The site on this archaeal ArsR family transcriptional regulator poses a problem of mixed chemistry. Acidic and basic side chains sit among isoleucines and tyrosines, across helices and loops, so an antibody Fv has to cover greasy patches while accommodating charges of both signs. The structures and binding effects described here are computed predictions, and none has been measured.

The target sequence: MSRCSKENLEKIKANILRIIYDESPKAISALEIANIEVRDKEFVLKLLREMEMSNLVKNVTNKFSRKSYWAMTDQTYNKYKELL

The starting Fv: VH: DVQLQESGPSLVKPSQTLSLTCSVTGDSITNHQWSWIRKFPGNRLEYMGYVDSSGGTLYNPSLKSRISITRDTSKNQYYLDLNSVTTEDTATYYCANHRLSYWGQGTLVTVSA VL: DIVLTQSPATLSVTPGNSVSLSCRASQSIDPFLHWYQQKSHESPRLLIKYARIRVSGIPSRFRGRGRGTRFRLSINSVETEDFGMYFCQQNGEFPLTFGGGTKLEIK

Modelled complex:
């Protein structure tokens, strides 16, 4: 069974953050992110929830939607842009 | 849906400021980030910079203090100002969204004495 | 800045044949590589986003692939409307950069 190293996990999160940045201010679904990263959707969802707990992203899903949608917090967007 | 149209002078003299307008229809400019790109003779493309949904900007370091991108949300337009131009700034200028999926038709600006 | 090197500079092909265009990045940018077509007197048209995802409305004969620093655009059974310039573009690092282009022309 392969295991995602801590370094690989952080790279995947960094890619997710960049994808979300590029879509700003519009939200992007976890399914689309998973397709871009060529990863399992549930794995991507786990990472997104971890990133939400760290206040990097926010879940902006309409409560009537079965697909989750994600965006950067305003704080994260501004900080990310400064580091470009 | 989204359409972009560049407008401005086709001829600018060296040392002057090149000023262009991008008019956006089909969506509000606050829903996207907006870029300027130019294509030099010989098919070389250069990304110039963008303005984000809050009006903040980020510019290609190669253009440094020469470039300014601004917007007017009431007119649904954004603008390019490029100061102190030389003949090397002769190019076709495009406006586009940040993802570069919607492009204007482009406008040729010639810098000549 | 990230340099994108496209090859060949010009590719001559008879319609109906298949081609593959190359884009090499100076450092790893996967998946942040995108492909554009620009025909004479037209604006660039996005074909492939994120290395391999065909944009809505783009014919299935266009296919992108690649990882790390090496990327390719395939066009199966080239049609006459496919002739023109093709550019790769990266947004893995600011500033965004473009390759020098490949001209696809009729043989």
């Amino acid at each position: 069974m392969s295991r995602c190293s801590k370094e690989n996990l952080e790279k995947i999160k960094a890619n997710i953050l960049r994808i979300i940045y590029d879509e700003s201010p519009k939200a992007i679904s976890a399914l689309e992110i998973a397709n871009i990263e060529v990863r399992d959707k549930e794995f991507v969802l786990k990472l997104l929830r971890e990133m939400e707990m760290s206040n990097l992203v926010k879940n902006v899903t309409n409560k009537f939607s079965r697909k989750s949608y994600w965006a950067m917090t305003d704080q994260t967007y501004n900080k990310y842009k400064e580091l470009l | 849906d989204v359409q972009l149209q560049e407008s401005g002078p086709s001829l600018v003299k060296p040392s002057q400021t090149l000023s262009l307008t991008c008019s956006v229809t089909g969506d509000s400019i606050t829903n996207h980030q907006w870029s300027w790109i130019r294509k030099f003779p010989g098919n070389r493309l250069e990304y110039m910079g963008y303005v984000d949904s809050s009006g903040g900007t980020l510019y290609n370091p190669s253009l440094k203090s020469r470039i300014s991108i601004t917007r007017d949300t009431s007119k649904n337009q954004y603008y390019l100002d490029l100061n102190s131009v030389t003949t090397e700034d002769t190019a076709t200028y495009y406006c586009a969204n940040h993802r570069l999926s919607y492009w204007g038709q482009g406008t040729l600006v010639t810098v000549s004495a | 800045d990230i340099v994108l090197t496209q090859s060949p500079a010009t590719l001559s092909v008879t319609p109906g044949n298949s081609v593959s265009l190359s884009c090499r990045a100076s450092q790893s940018i996967d998946p942040f590589l995108h492909w554009y077509q620009q025909k004479s007197h037209e604006s660039p048209r996005l074909l492939i986003k994120y290395a391999r995802i065909r944009v809505s409305g783009i014919p299935s004969r266009f296919r992108g692939r690649g990882r790390g620093t090496r990327f390719r655009l395939s066009i199966n059974s080239v049609e006459t409307e496919d002739f023109g310039m093709y550019f790769c573009q990266q947004n893995g690092e600011f500033p965004l950069t473009f390759g020098g282009g490949t001209k696809l022309e009729i043989k």

Numbering runs sequentially along each chain, and the starting Fv is the first lead.

## Light-chain 32: glutamate

With light-chain Phe32 to Glu, predicted engagement with the target fades sharply. The phenylalanine, in CDR-L1, rests against target Asn15, Arg18 and Ile19. The variant cannot be placed reliably, perhaps because a charge suits this partly greasy surface poorly.

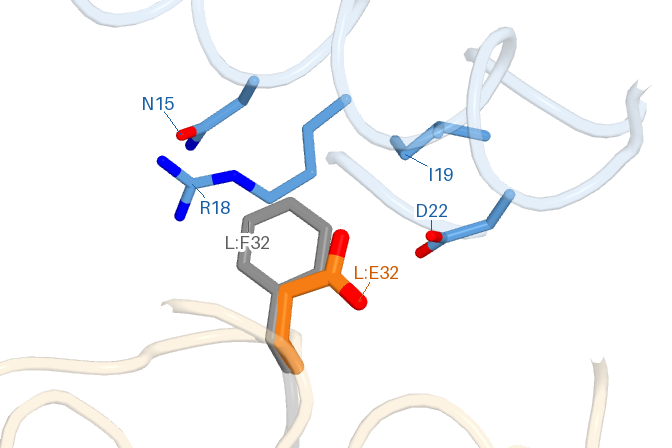
Light-chain Phe32 to Glu, overlaid on the earlier pose near target Asn15, Arg18 and Ile19, with the old side chain gray, the new one orange and target residues blue. Here and below, any dashes link polar atoms that lie close in one sampled model; the text follows the consensus of the predictions, so the two can differ.

## Light-chain 32: alanine

Light-chain Phe32 to Ala is predicted to bind worse than the current lead. Alanine still touches target Arg18 but loses Asn15 and Ile19, suggesting that the ring's reach matters.

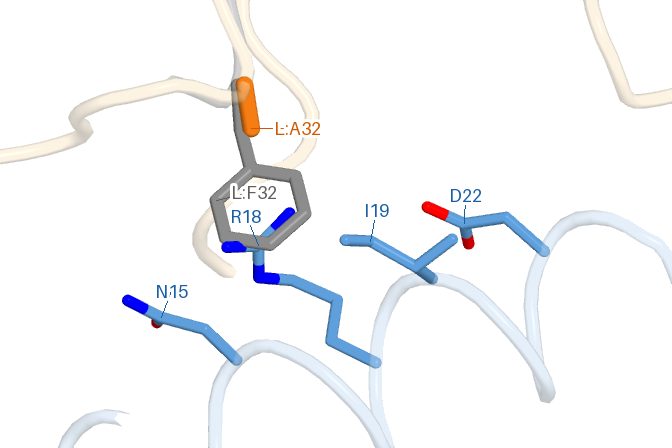
Light-chain Phe32 to Ala near target Asn15, Arg18 and Ile19.

## Heavy-chain 32: aspartate

Heavy-chain His32 to Asp presumably makes a superior binder and becomes the lead. Both residues only graze the target's loop around Pro25 and Lys26, so the benefit may be indirect. Nearby in CDR-H1, heavy-chain Asp27 gains a salt bridge, and Asn31 a backbone hydrogen bond, with target Lys26.

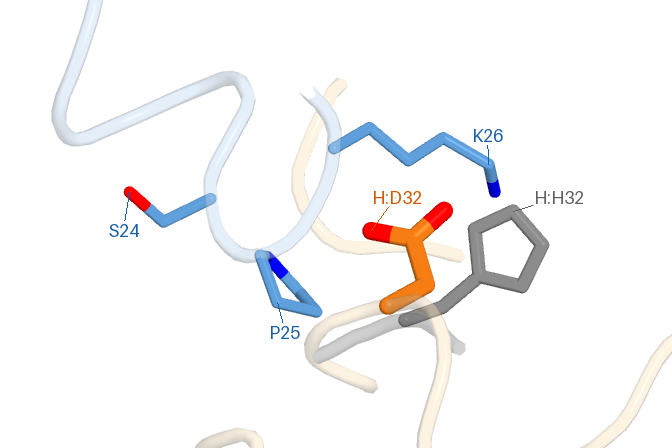
Heavy-chain His32 to Asp near target Ser24, Pro25 and Lys26.

## Light-chain 91: leucine

Light-chain Asn91 to Leu likely weakens engagement. This CDR-L3 asparagine hydrogen-bonds to target Asp22. Leucine gains a backbone bond to target Arg18 but lays plain hydrocarbon against the Asp22 carboxylate, probably a poor exchange. The new contacts with target Lys26 also disappear.

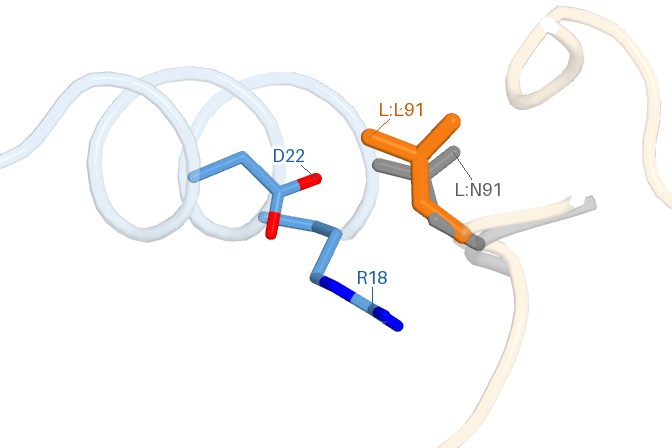
Light-chain Asn91 to Leu near target Arg18 and Asp22.

## Heavy-chain 32, 52 and 53

Heavy-chain Asp32 to Val, Asp52 to Leu and Ser53 to Met together give a much worse predicted binder. In CDR-H2, leucine gives up the salt bridge to target Lys81, while methionine lies against target Tyr77 and Lys81 instead of Pro25. Valine makes no stable contact. The lost charge pairing is a plausible cause, though not an isolated one.

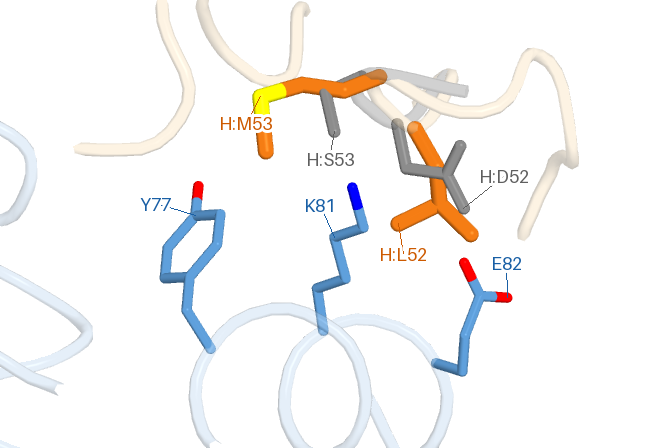
Heavy-chain Asp52 to Leu and Ser53 to Met near target Tyr77, Lys81 and Glu82, with the old binder overlaid on the new pose.

## Heavy-chain 31, light-chain 50 and 92

Heavy-chain Asn31 to Asp, with light-chain Tyr50 to Asp and Gly92 to Tyr, is presumably far inferior to the lead. Heavy-chain 31 loses its backbone bond to target Lys26, while light-chain 92 keeps its bond to target Arg18. Light-chain 50, in CDR-L2, now presses a carboxylate against greasy target Ile36, which may be costly.

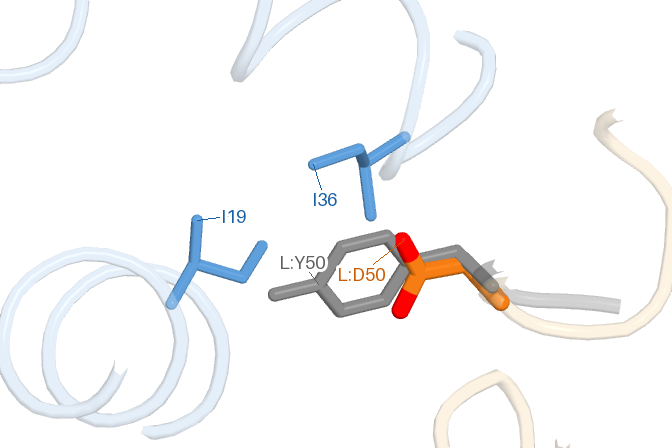
Light-chain Tyr50 to Asp near target Ile19 and Ile36.

## Light-chain 30, 53 and 92

Engagement likely fades with light-chain Asp30 to Ser, Ile53 to Thr and Gly92 to Ser. The clearest local change is that the smaller, more polar threonine lets go of target Asn35 and Ile36. Light-chain 30 stays peripheral and 92 keeps its backbone bond, though neither can be cleared of blame.

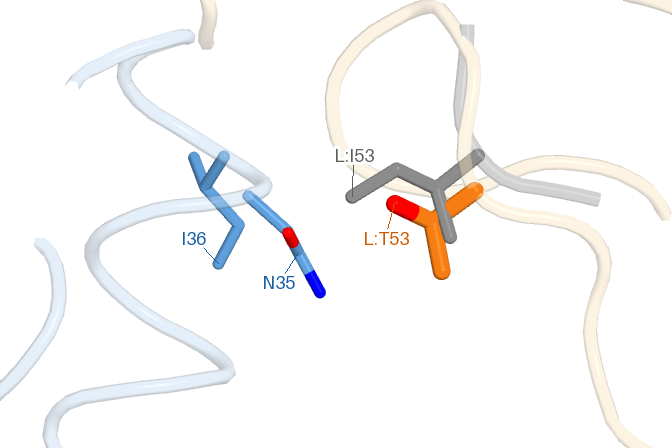
Light-chain Ile53 to Thr near target Asn35 and Ile36.

## Light-chain 91: serine

Light-chain Asn91 to Ser is expected to bind as well as the lead, which stays unchanged. A backbone bond to target Arg18 replaces the hydrogen bond to Asp22. Unlike leucine, serine keeps a small polar group near that acid, which may explain the tolerance.

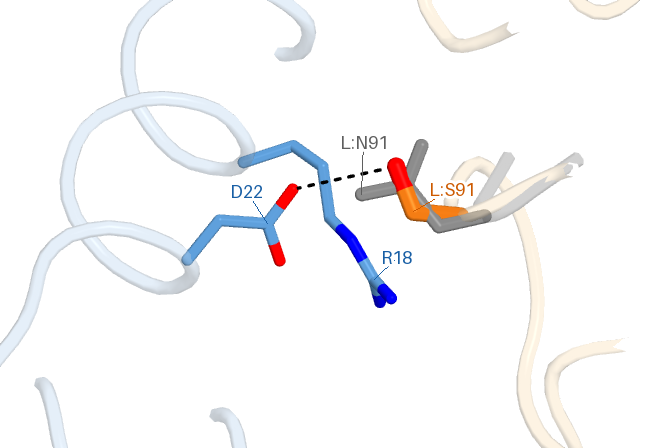
Light-chain Asn91 to Ser near target Arg18 and Asp22.

## Light-chain 94: histidine

Light-chain Phe94 to His is presumably on par with the lead and is not kept. Although the phenylalanine touches target Leu84 in the starting design, it has no persistent contact in the current lead, and neither does histidine.

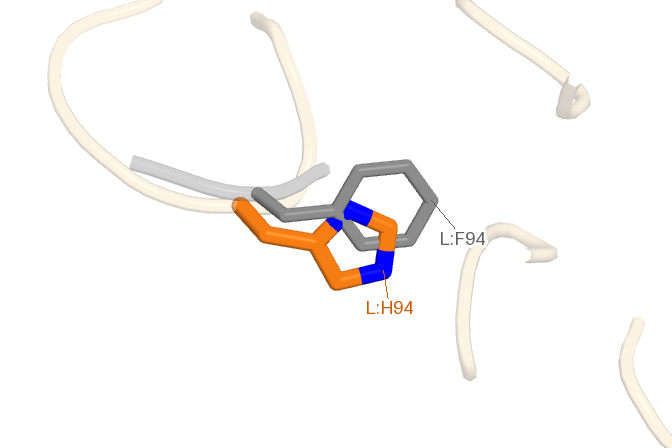
Light-chain Phe94 to His, with no target residue close enough to draw.

## Heavy-chain 27 and 99, light-chain 32

Predicted engagement drops steeply with heavy-chain Asp27 to Asn and Arg99 to Lys, plus light-chain Phe32 to Tyr. Asparagine forfeits the salt bridge to target Lys26. Lysine, in CDR-H3, still pairs with target Glu23 but loses arginine's packing there and its bond to the Asp22 backbone. Tyrosine bonds to the target's Asn15 backbone but leaves Ile19. Several individually conservative changes may be adding up.

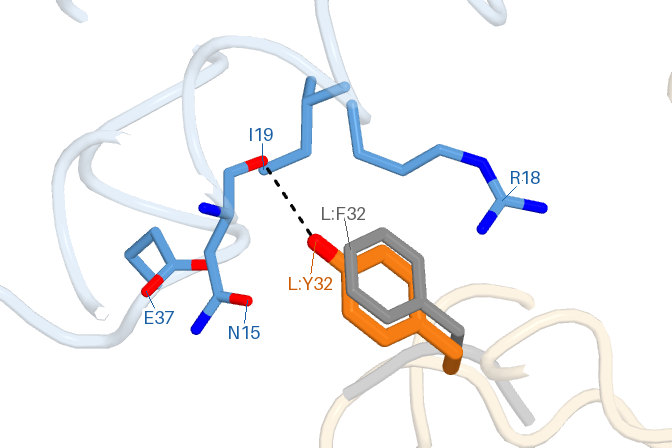
Light-chain Phe32 to Tyr near target Asn15, Arg18 and Ile19.

## Heavy-chain 99, light-chain 32 and 91

Heavy-chain Arg99 to His, with light-chain Phe32 to Ser and Asn91 to Ser, is modelled as a much worse binder. Histidine loses the salt bridge to target Glu23, and light-chain Ser32 trades the ring's broad packing for a hydrogen bond to target Arg18. Light-chain Ser91 is tolerated alone, so suspicion falls on the other two.

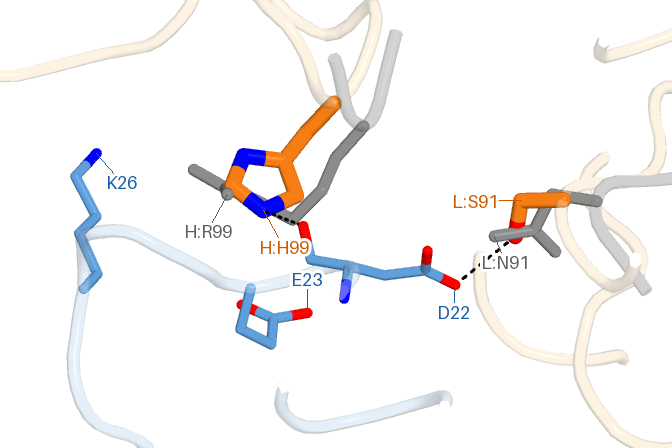
Heavy-chain Arg99 to His and light-chain Asn91 to Ser near target Asp22, Glu23 and Lys26.

## Heavy-chain 99: glutamate

Heavy-chain Arg99 to Glu presumably leaves the binder inferior to the lead. The salt bridge with target Glu23 gives way to two neighboring negative charges, which probably repel. The CDR-H1 bonds to target Lys26 are lost too.

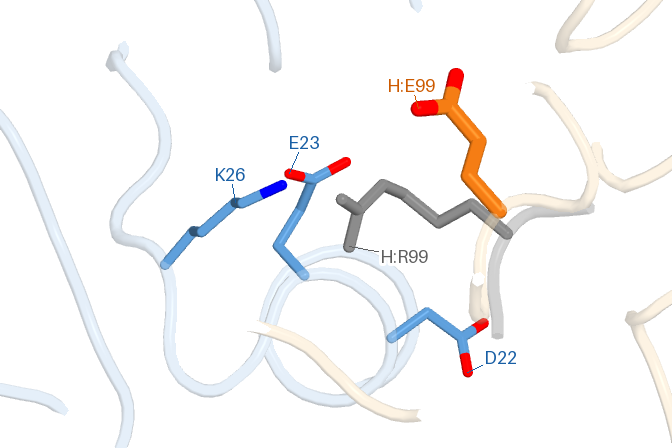
Heavy-chain Arg99 to Glu near target Asp22, Glu23 and Lys26.

## Light-chain 93: glycine

Light-chain Glu93 to Gly likely strengthens engagement and is carried forward. The glutamate has no stable target contact, and glycine only brushes target Arg18. Elsewhere, heavy-chain Arg99 no longer crowds the like charge of target Lys26. The local contacts do not explain the gain, though glycine may let CDR-L3 settle more comfortably.

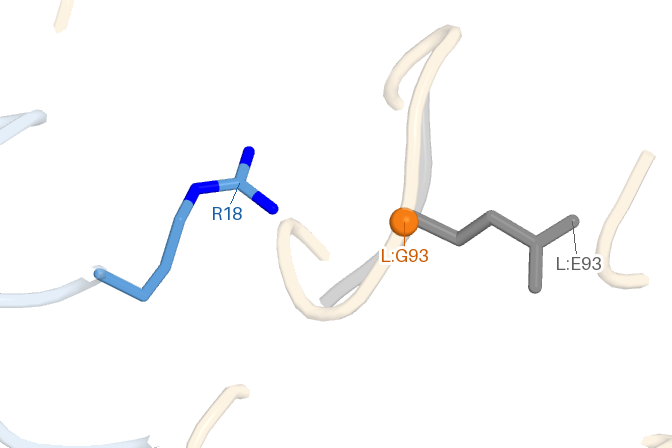
Light-chain Glu93 to Gly near target Arg18.

## Heavy-chain 33, light-chain 52 and 91

Heavy-chain Gln33 to Phe, with light-chain Arg52 to Ala and Asn91 to Ser, is a better predicted binder, and all three substitutions enter the lead. Phenylalanine gives up glutamine's hydrogen bonds and lies against target Ser24, Pro25 and Tyr77, while heavy-chain Tyr50 gains a bond to that tyrosine. Alanine drops the contacts with target Asn35 and Val38, and serine preserves those with Arg18 and Asp22.

A ring suits proline and tyrosine neighbors, but no variant isolates its contribution. The gain comes despite losing the CDR-H1 bonds to target Lys26, so these appear dispensable.

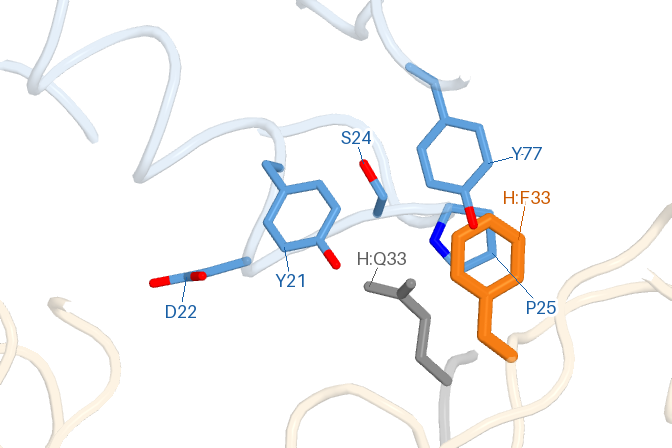
Heavy-chain Gln33 to Phe near target Tyr21, Ser24, Pro25 and Tyr77.

## Light-chain 92: lysine

Light-chain Gly92 to Lys is presumably level with the lead and is not adopted. The hydrogen bond to target Arg18 comes from the binder's backbone, and it persists with every side chain tried here.

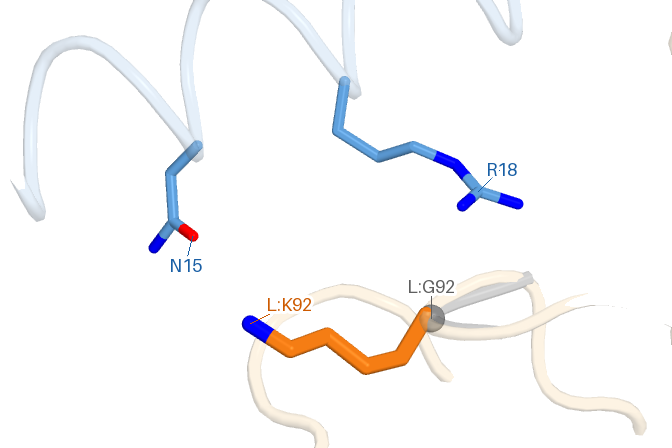
Light-chain Gly92 to Lys near target Asn15 and Arg18.

## Light-chain 30, 91 and 93

Light-chain Asp30 to Ser, Ser91 to Phe and Gly93 to Ser likely reduce engagement. Both new serines remain marginal contacts. Phenylalanine replaces the hydrogen bond to target Asp22 with nonpolar packing, echoing leucine at this position, although the other substitutions may contribute.

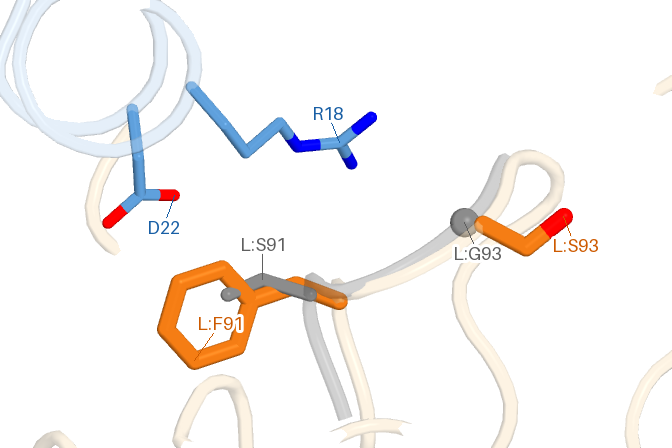
Light-chain Ser91 to Phe and Gly93 to Ser near target Arg18 and Asp22.

## Heavy-chain 58, light-chain 50 and 91

Heavy-chain Leu58 to Ile, with light-chain Tyr50 to His and Ser91 to Asp, is predicted to bind worse than the lead. Isoleucine loses target Leu84. Histidine retains target Ile36 but loses Ile19 and the hydrogen bond to Glu23, and aspartate puts a like charge beside target Asp22. Any of these could matter.

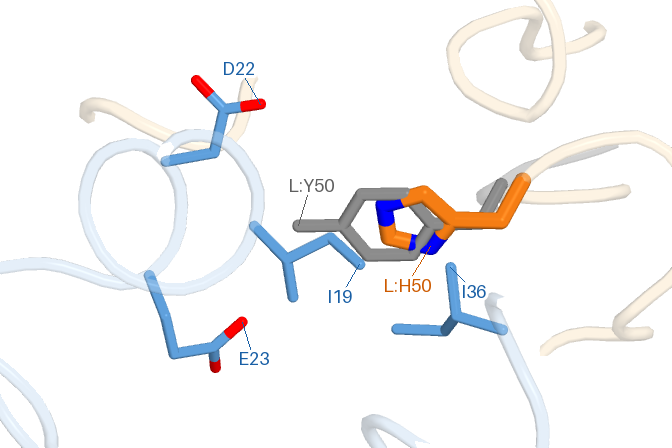
Light-chain Tyr50 to His near target Ile19, Glu23 and Ile36.

## Heavy-chain 50 and 52, light-chain 32

Heavy-chain Tyr50 to Gly and Asp52 to Ser, with light-chain Phe32 to Tyr, presumably make a far inferior binder. No reliable pose emerges, so the new contacts are unknown. The substitutions remove side chains that bond to target Tyr21, Tyr77 and Lys81 and alter the ring over Ile19, plausibly unsettling both chains at once.

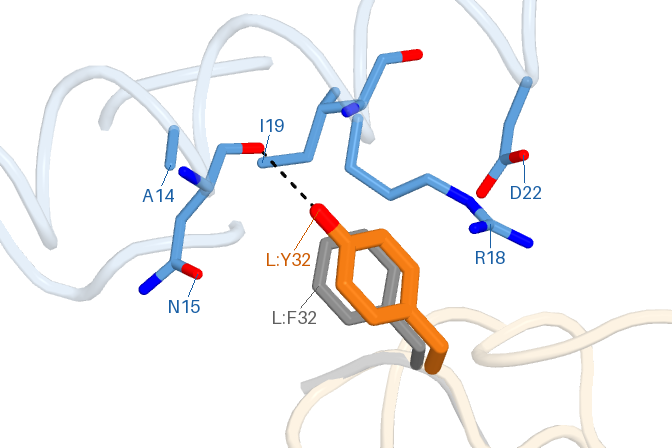
Light-chain Phe32 to Tyr near target Asn15, Arg18 and Ile19.

## What this target wants

The best design overall carries heavy-chain His32 to Asp and Gln33 to Phe, with light-chain Arg52 to Ala, Asn91 to Ser and Glu93 to Gly. It is predicted to bind far better than the start, with a confidently modelled interface.

Its sequence: VH: DVQLQESGPSLVKPSQTLSLTCSVTGDSITNDFWSWIRKFPGNRLEYMGYVDSSGGTLYNPSLKSRISITRDTSKNQYYLDLNSVTTEDTATYYCANHRLSYWGQGTLVTVSA VL: DIVLTQSPATLSVTPGNSVSLSCRASQSIDPFLHWYQQKSHESPRLLIKYAAIRVSGIPSRFRGRGRGTRFRLSINSVETEDFGMYFCQQSGGFPLTFGGGTKLEIK

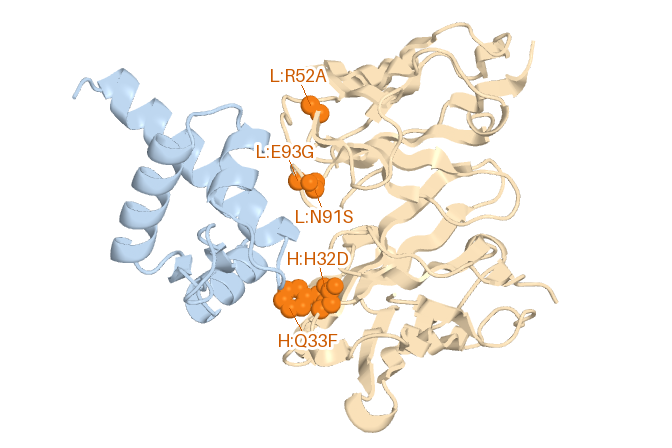
The final complex, with the target pale blue, the binder pale orange and side chains that differ from the start as orange spheres.

The predictions favor large hydrophobic side chains over the target's isoleucines: light-chain Phe32 on Ile19 and, on evidence from combined substitutions, light-chain Tyr50 and Ile53 on Ile36. Similarly indirect evidence supports heavy-chain Phe33 against target Pro25 and Tyr77, heavy-chain Tyr50 bonding to target Tyr21 and Tyr77, and heavy-chain Asp52 pairing with target Lys81.

By the target's acidic Asp22 and Glu23, the predictions favor serine or asparagine at light-chain 91 and arginine at heavy-chain 99. They also prefer aspartate at heavy-chain 32 and glycine at light-chain 93, though both make little direct contact, while light-chain 92 and 94 show some latitude.

The changes they argue against are shrinking or charging light-chain 32, placing a greasy side chain against target Asp22, and bringing another acid up to target Asp22 or Glu23.